The target is the AraC effector-binding domain-containing protein from an unclassified Sphingomonas, and its sequence is MTPRLVDGAALHLAGIRRRHAPGKMPAESRRQWMDLVALGNLPGQVSQIAYGLHLEAPDAATVDYFTAVEVAGFDGLPDTVERMILPAQRYAMFAHDGHVNDARTLRARIAAEHGGKFGTPDFERFHESFDPISATGRIELWFPLAP
The binder is a 94-residue helical minibinder, and the starting design reads RRRERYRRLLSSGLSDRQFERLLRWIFWYLAELMEDDDDDDDDDDGFSDDEKAALKEIYDELTYVYRKYSGDDGRDKRRRLALDLIRRFFDIVY

Predicted structure:
């Protein structure tokens, strides 16, 4: 499959970071997303776009996952909120219009086919078109290109 | 702390876009929970049989509300009907 090359702006991200065993990731990430939603809108939140970031993990038995929203800056954030800045950088972006479960399958396939070619964190970007009834919509998979 | 956060969320007057985003993640959570009824014991420790039945009812009612009151003209009605369901959802999950 063929990505689009995208120049991404710097992002200030705020949210909830957790580590999971890979087999527990589906159930635990659902709870992680709900914990993010339970925070409501964060101070300085700039959009309703949601980000699921796969951070560099210490080993293959760990998934380090960050569910976040973009904020204008970090002032006023609760102590329970993790903060992260992604630099302005270039990405390979794969667009998916469909079911969220197919996007997860697509991510796994891209990671396997391109192992070692992309930097970290790679992320899912859930567009505002996402339909809650069907669990479908535009979901973008963003992979940093090498420094 | 968790209960206080969701109560503030529900009482604070979310914009329509914020409310629809909240619903997107609740639908995703419920849809995957309903598909995760295999013999994986990890999720069973979190909910009793009565709680699972209530979550299924909430999912079905939210689905009905959003199908019946689709589109921009139905936004206010579906938000009003969904709010009580979301309160019940958070009372069970948190």
């Amino acid at each position: 499959m063929t990505p689009r090359l995208v120049d991404g702006a710097a992002l200030h991200l705020a949210g909830i970071r957790r580590r999971h065993a890979p087999g527990k990731m589906p159930a635990e990430s659902r709870r992680q997303w709900m914990d993010l939603v339970a925070l409501g809108n964060l101070p300085g939140q700039v959009s309703q776009i949601a980000y699921g970031l796969h951070l560099e993990a210490p080993d293959a038995a760990t998934v380090d996952y960050f569910t976040a929203v973009e904020v204008a800056g970090f002032d006023g954030l609760p102590d329970t909120v993790e903060r992260m800045i992604l630099p302005a950088q270039r990405y390979a972006m794969f667009a998916h219009d469909g079911h969220v479960n197919d996007a997860r399958t697509l991510r796994a396939r891209i990671a396997a086919e391109h192992g070692g070619k992309f930097g970290t964190p790679d992320f899912e970007r859930f567009h505002e078109s996402f339909d809650p009834i069907s669990a479908t919509g535009r979901i973008e998979l963003w992979f940093p290109l090498a420094p | 702390r968790r209960r206080e956060r969701y109560r503030r969320l529900l009482s604070s007057g979310l914009s329509d876009r914020q409310f629809e985003r909240l619903l997107r993640w609740i639908f995703w959570y419920l849809a995957e929970l309903m598909e995760d009824d295999d013999d994986d014991d990890d999720d069973d420790d979190g909910f009793s049989d009565d709680e699972k039945a209530a979550l299924k009812e909430i999912y079905d009612e939210l689905t009905y509300v959003y199908r019946k009151y689709s589109g921009d003209d139905g936004r206010d009605k579906r938000r009003r009907l969904a709010l009580d369901l979301i309160r019940r959802f958070f009372d069970i999950v948190y």

Both the structures and the verdicts here are computed: "better" and "worse" rest on predicted interface scores, and no affinity has been measured.

In the starting model, the binder's helix 2 carries most of the interface. Its W25 sits among the target's W33, V37, A50 and F126, a largely hydrophobic patch. Nearby, R24 hydrogen-bonds to the backbone of the target's E128 and F130, and R17 forms a salt bridge with E128. Further along the helix, E32 and D36 pair with the target's arginines, R30 for both and R104 for E32 as well. Helix 5 adds F89 and F90 against the target's M34, and Y94, at the binder's C-terminus, hydrogen-bonds to D35. One oddity is R2 in helix 1, which lies close to the target's R31, positive charge near positive charge.

The first variant carries a single substitution in helix 2, E32K. As a result of E32K, affinity toward the target is predicted to be lost. In the working design, E32 lies against R30 and forms salt bridges with R30 and R104. The model finds no reliable placement for the lysine variant, so its new contacts can't be read. The likely reason is charge: lysine puts a positive group where the target already presents two arginines. The starting design remains the working design.

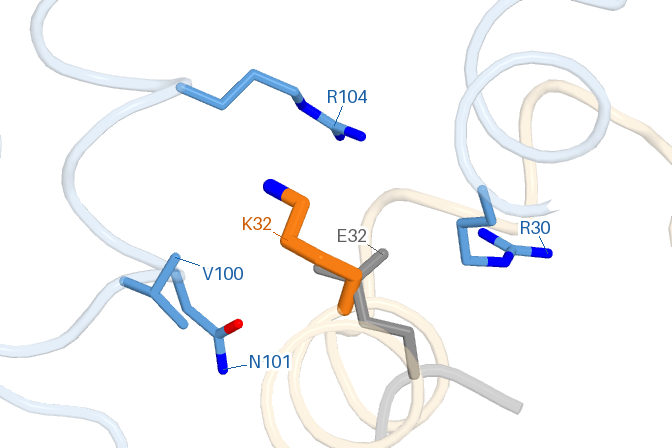
Close-up of E32K, with the old side chain in gray, the new one in orange and the target's R30, V100, N101 and R104 in blue. In every panel, a dashed line is a polar contact in that particular model; some don't hold up in repeat predictions, and the text doesn't count them.

The next variant changes three helix 2 residues at once: R24L, W25M and W28I. With these substitutions, the overall complex is predicted to be more loosely bound. R24 gives up its hydrogen bonds to the backbone of E128 and F130, W25 its place among W33, V37, A50 and F126, and W28 its contacts with W33, V100 and R104. No trustworthy pose emerges to show what replaces them. Losing two large aromatic rings and a charged hydrogen-bonding group together probably strips out too much contact, but the variant can't say which change matters most. The working design is unchanged.

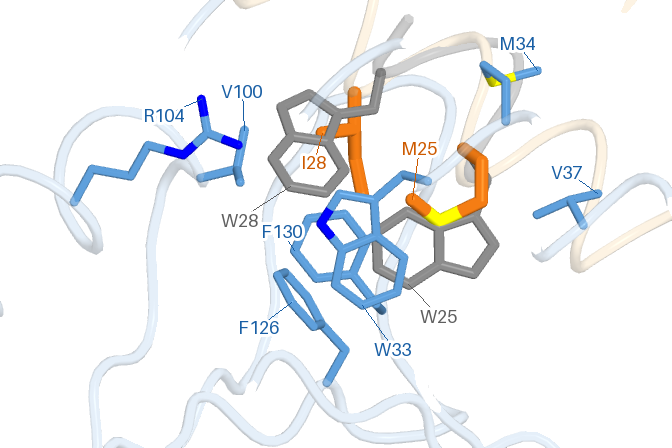
Close-up of W25M and W28I, with the target's W33, M34, V37, V100, R104, F126 and F130.

R21Y and R24I come together next, again in helix 2. The R21Y, R24I variant is predicted to bind the target worse. R21 starts out hydrogen-bonded to the backbone of Q48, and R24 to the backbone of E128 and F130, while also resting against P132. The model again gives no dependable pose. Isoleucine's side chain can't form hydrogen bonds, so the loss of R24's polar contacts is a plausible cause, though R21Y may contribute. Neither substitution is kept.

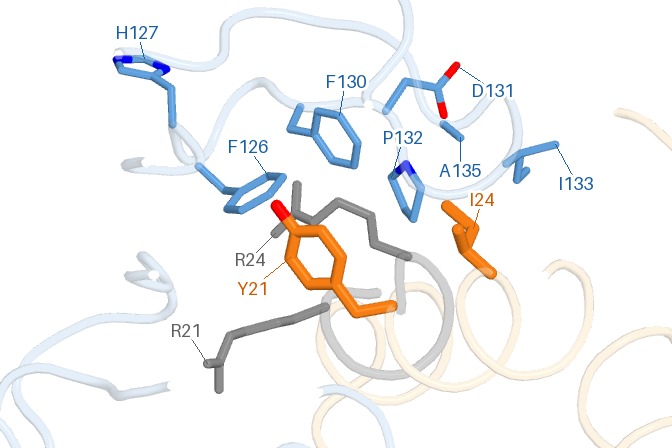
Close-up of R21Y and R24I, with the target's F126, H127, F130, D131, P132, I133 and A135.

The following variant pairs F27L with L33A, both in helix 2. F27L, L33A — predicted call: no difference. F27 sits against the target's P132 and I133; leucine keeps I133 and gives up P132. L33 only grazes R30, and so does the alanine that replaces it. Leucine is still hydrophobic, which probably explains why the smaller side chain is tolerated here. The working design stays as it was.

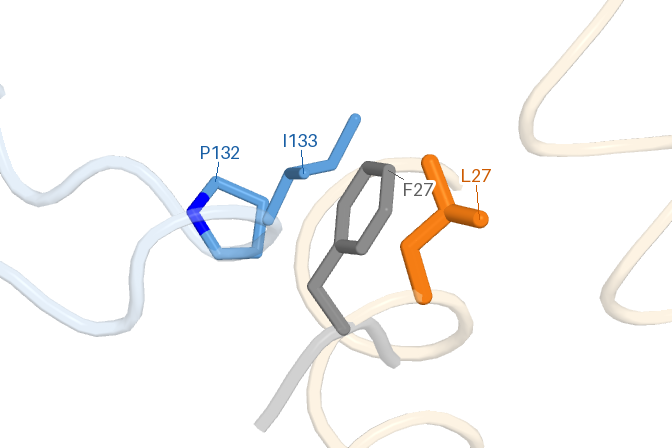
Close-up of F27L, with the target's P132 and I133.

Now three scattered positions change: R2N in helix 1, D43S in helix 3 and R67M in helix 4. The predicted outcome of R2N, D43S, R67M is a loss of binding to the target. R2 is the arginine near the target's R31, so removing its charge might look helpful, while D43 and R67 have no steady contact with the target at all. The variant yields no pose firm enough to interpret. The contacts don't explain this result, and the three substitutions can't be separated. The working design carries on without them.

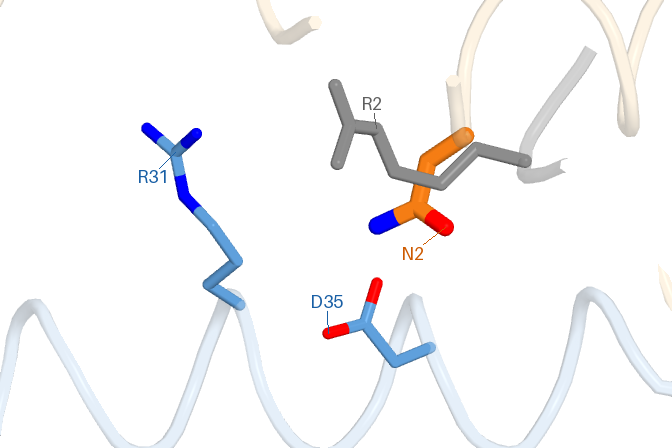
Close-up of R2N, with the target's R31 and D35.

Y94R alters the C-terminal residue alone. As a result of Y94R, affinity toward the target is predicted to be neither gained nor lost. Y94 contacts D35 and hydrogen-bonds to it; R94 loses that partner and comes only marginally near R31. The whole binder also shifts. R17 drops its salt bridge with E128 and W25 leaves A50, while W25 reaches F130 and R24 reaches I133. With so much moving, the even result can't be pinned on position 94, though the new contacts may offset the lost ones. The tyrosine stays in the working design.

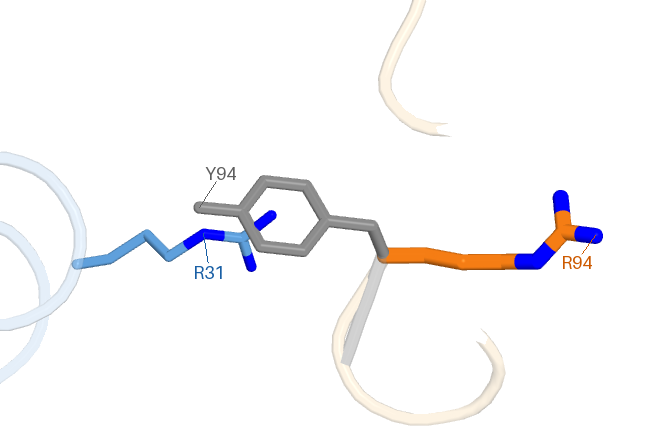
Close-up of Y94R, with the old binder laid onto the new pose and the target's R31 drawn.

A31H places a histidine in helix 2 where the alanine has no steady target contact. With A31H, the overall complex is predicted to be more tightly bound. The visible change is small: H31 makes only a light approach to the target's H99. The larger, polar ring may simply reach a surface that alanine is too short to touch, but so slight a contact doesn't fully account for the gain. A31H is carried forward into the working design.

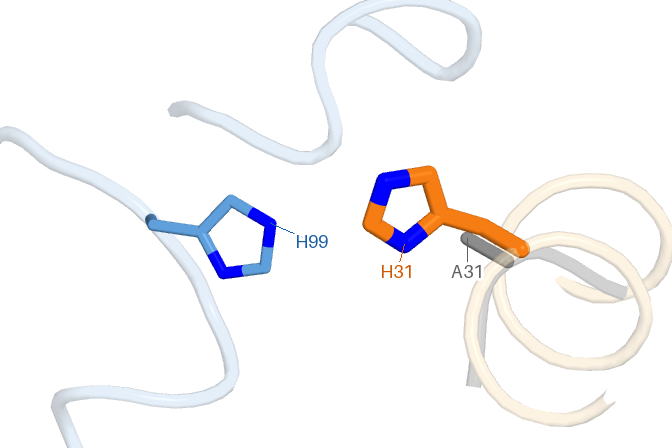
Close-up of A31H, with the target's H99.

W28I, seen earlier only as one of three changes, now appears alone and alongside H31. The W28I variant is predicted to bind the target better. W28 touches R30, W33 and V100 and hydrogen-bonds to N101; I28 keeps V100 and adds F130. Around it, H31 gains a hydrogen bond to the backbone of P132, Y66 meets P132 and R67 meets I133. In exchange, Y6 loses its contacts with D35 and A38, and R24 loses its hydrogen bond to the backbone of F130. A compact aliphatic side chain probably suits the hydrophobic V100 and F130. W28I joins the working design.

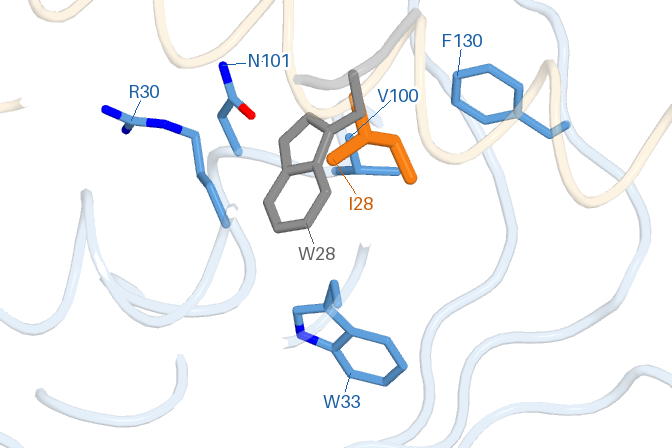
Close-up of W28I, with the target's R30, W33, V100, N101 and F130.

The next variant combines R21F and E32Q in helix 2 with K52I in helix 4. R21F, E32Q, K52I — predicted call: better. R21 touches only Q48, with a hydrogen bond, whereas F21 lies against V37, Q48 and A50. Q32 keeps the contact with R30 that E32 has in this working design, and position 52 is away from the target before and after. Phenylalanine's match to the nonpolar V37 and A50 is the likeliest source of the gain, but the three changes aren't tested apart. All three are carried forward.

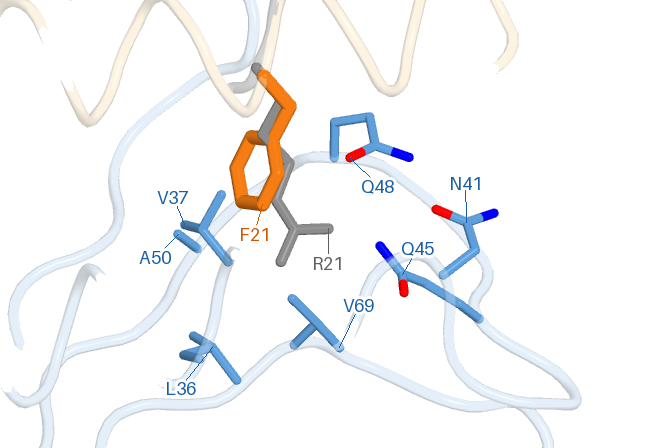
Close-up of R21F, with the target's L36, V37, N41, Q45, Q48, A50 and V69.

Y94F removes only the tyrosine's hydroxyl group. The predicted outcome of Y94F is no real change in binding to the target. Y94 now contacts R31 and M34 and hydrogen-bonds to D35 and its backbone. F94 gives up those hydrogen bonds and R31, keeps M34 and adds A38. Elsewhere, D36 gains a salt bridge with R104, Q32 reaches R104, and H31's backbone hydrogen-bonds to N101, while T63 leaves I133. Hydrophobic contact probably makes up for some of the lost polar contact. The working design keeps Y94.

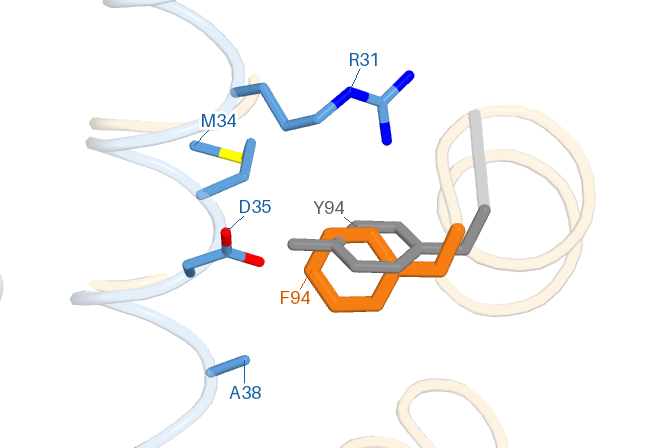
Close-up of Y94F, with the target's R31, M34, D35 and A38.

R2T in helix 1 arrives with L22I in helix 2. As a result of R2T, L22I, affinity toward the target is predicted to be gained. R2 now lies near the target's R18, another like-charge pairing, and T2 makes no steady contact. I22 holds the same place against V37 as L22. L9 also gains G40, Q32 gains R104, and H31's backbone hydrogen-bonds to N101. Relief of the charge clash at position 2 may help, but R2N removes the same charge in an earlier variant that fares worse with two other changes, so the inference is tentative. Both substitutions enter the working design.

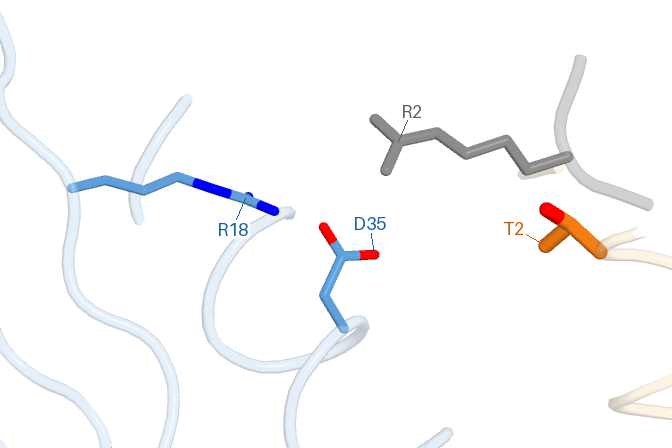
Close-up of R2T, with the target's R18 and D35.

Position 94 changes again, this time to an acid: Y94E. With Y94E, the overall complex is predicted to be more loosely bound. Y94 touches R31, M34 and D35 and hydrogen-bonds to D35 and to the backbone of M34 and D35. E94 keeps none of this and sits near D35 with the same negative charge, so repulsion is the likely reason. Q32 gains a hydrogen bond to N101 but loses R104, I26 leaves M34, and H31's backbone loses N101. The working design keeps its tyrosine.

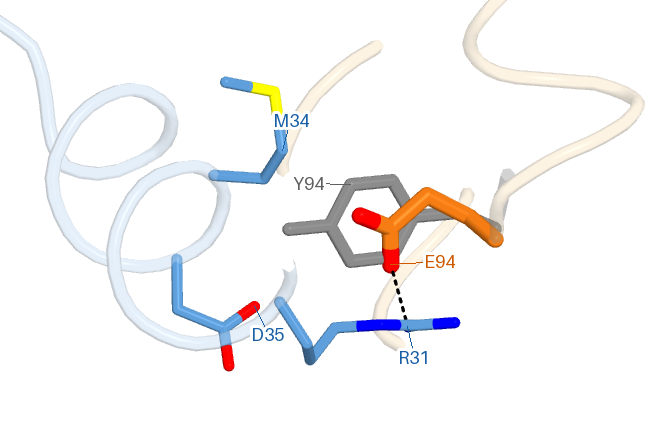
Close-up of Y94E, with the target's R31, M34 and D35.

Three changes follow together: R5L in helix 1, R17G in helix 2 and D40G in a loop. The R5L, R17G, D40G variant is predicted to bind the target better. On paper it gives contacts away. R17 loses its salt bridge with E128, leaving G17 just within reach of Q48, and E35 loses a hydrogen bond to N101. Position 5 stays at the edge of A38, and position 40 has no steady contact either way. The contacts don't explain the gain, and no single substitution can claim it. All three are carried forward.

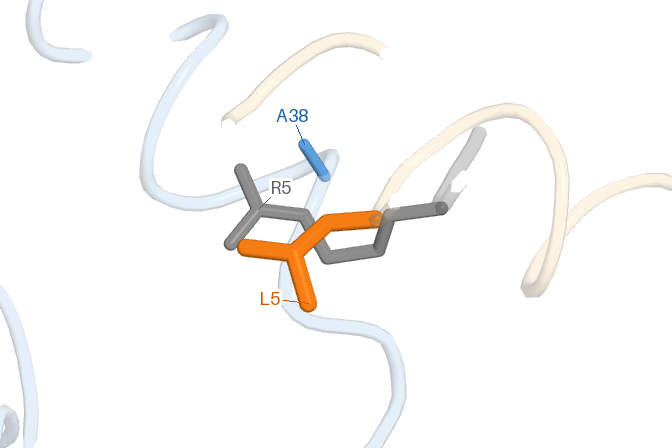
Close-up of R5L, with the target's A38.

Q18E and R24A in helix 2 are joined by L81E in helix 5. Q18E, R24A, L81E — predicted call: worse. E18 stays against N41 and gains a hydrogen bond to its backbone, while position 81 has no steady contact before or after. R24 is hydrogen-bonded to the backbone of Q48, H127 and E128; A24 retains only F130. H31's backbone also loses N101, and Q32 loses R104. Alanine can't replace arginine's side-chain hydrogen bonds, which probably accounts for much of the loss, though the changes come together. The working design keeps all three original residues.

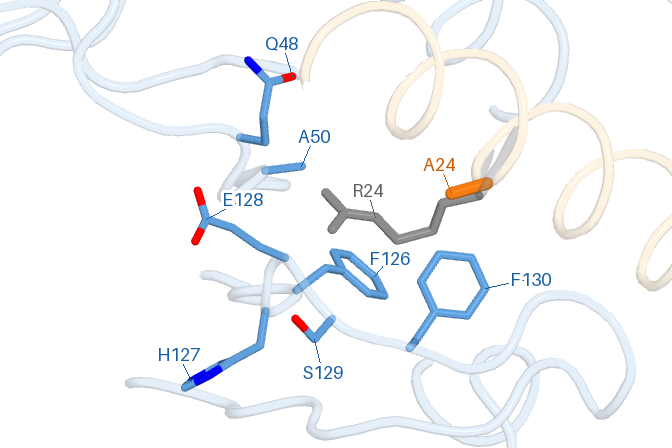
Close-up of R24A, with the target's Q48, A50, F126, H127, E128, S129 and F130.

T63Y puts a large aromatic residue in helix 4, where threonine has no steady contact. The predicted outcome of T63Y is no real change in binding to the target. Y63 does reach I133, but Y66 leaves that same residue and I28 leaves F130. The new contact probably replaces others rather than adding to them. The working design is unchanged.

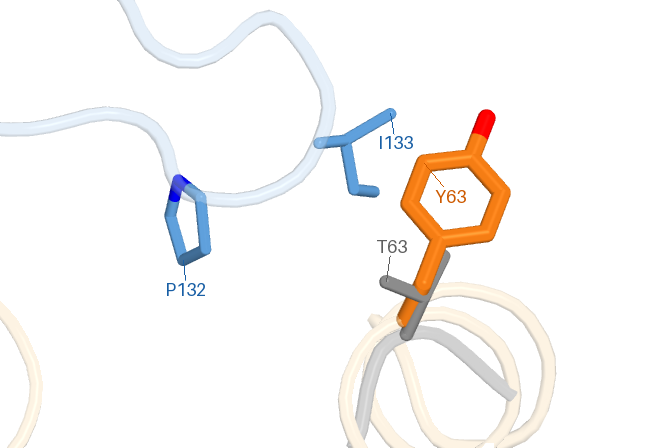
Close-up of T63Y, with the target's P132 and I133.

The best design overall is therefore the one completed by R5L, R17G and D40G, which is predicted to be far better than the start: RTRELYRRLLSSGLSDGQFEFILRWIFIYLHQLMEDDDDGDDDDDGFSDDEIAALKEIYDELTYVYRKYSGDDGRDKRRRLALDLIRRFFDIVY

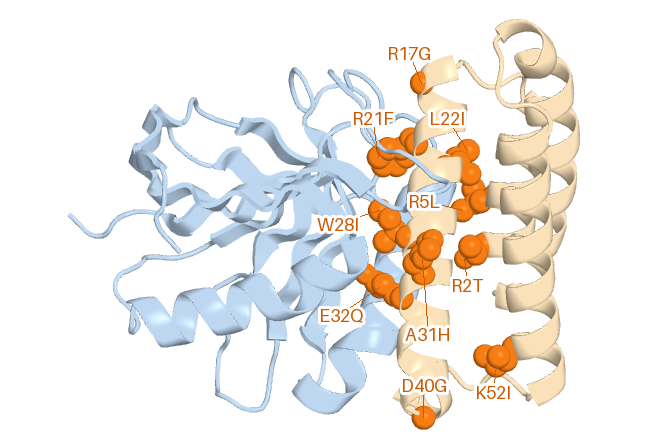
The whole final complex, with the target in pale blue, the binder in pale orange and the side chains that differ from the start as orange spheres.

For this target, the predictions favor a helix that puts hydrophobic side chains against V37, A50, W33, F126, V100 and F130. In the final model, F21, I22, W25 and I28 do this work. Isoleucine is favored over tryptophan at 28, the clearest lesson because W28I is tested alone. W25 changes only once, in a group, so the case for keeping it is reasonable but unproven. Position 27 appears to accept either phenylalanine or leucine.

R24 looks worth keeping for its hydrogen bonds to the target's backbone. Every variant that replaces it is predicted to be worse, though always with other changes. Near R30 and R104, the predictions favor acidic or neutral polar side chains, as with D36, E35 and Q32, and count against a lysine at 32. Histidine at 31 is favored on its own evidence, even if its contacts only partly show why.

At position 94, beside D35, tyrosine, phenylalanine and arginine score alike, while glutamate is the one to avoid. Arginine at position 2, near R18 and R31, seems dispensable, but its replacements give mixed results in mixed company. Finally, a new contact is no guarantee of a gain: T63Y adds one without improving the prediction, and the last improvement comes despite losing a salt bridge.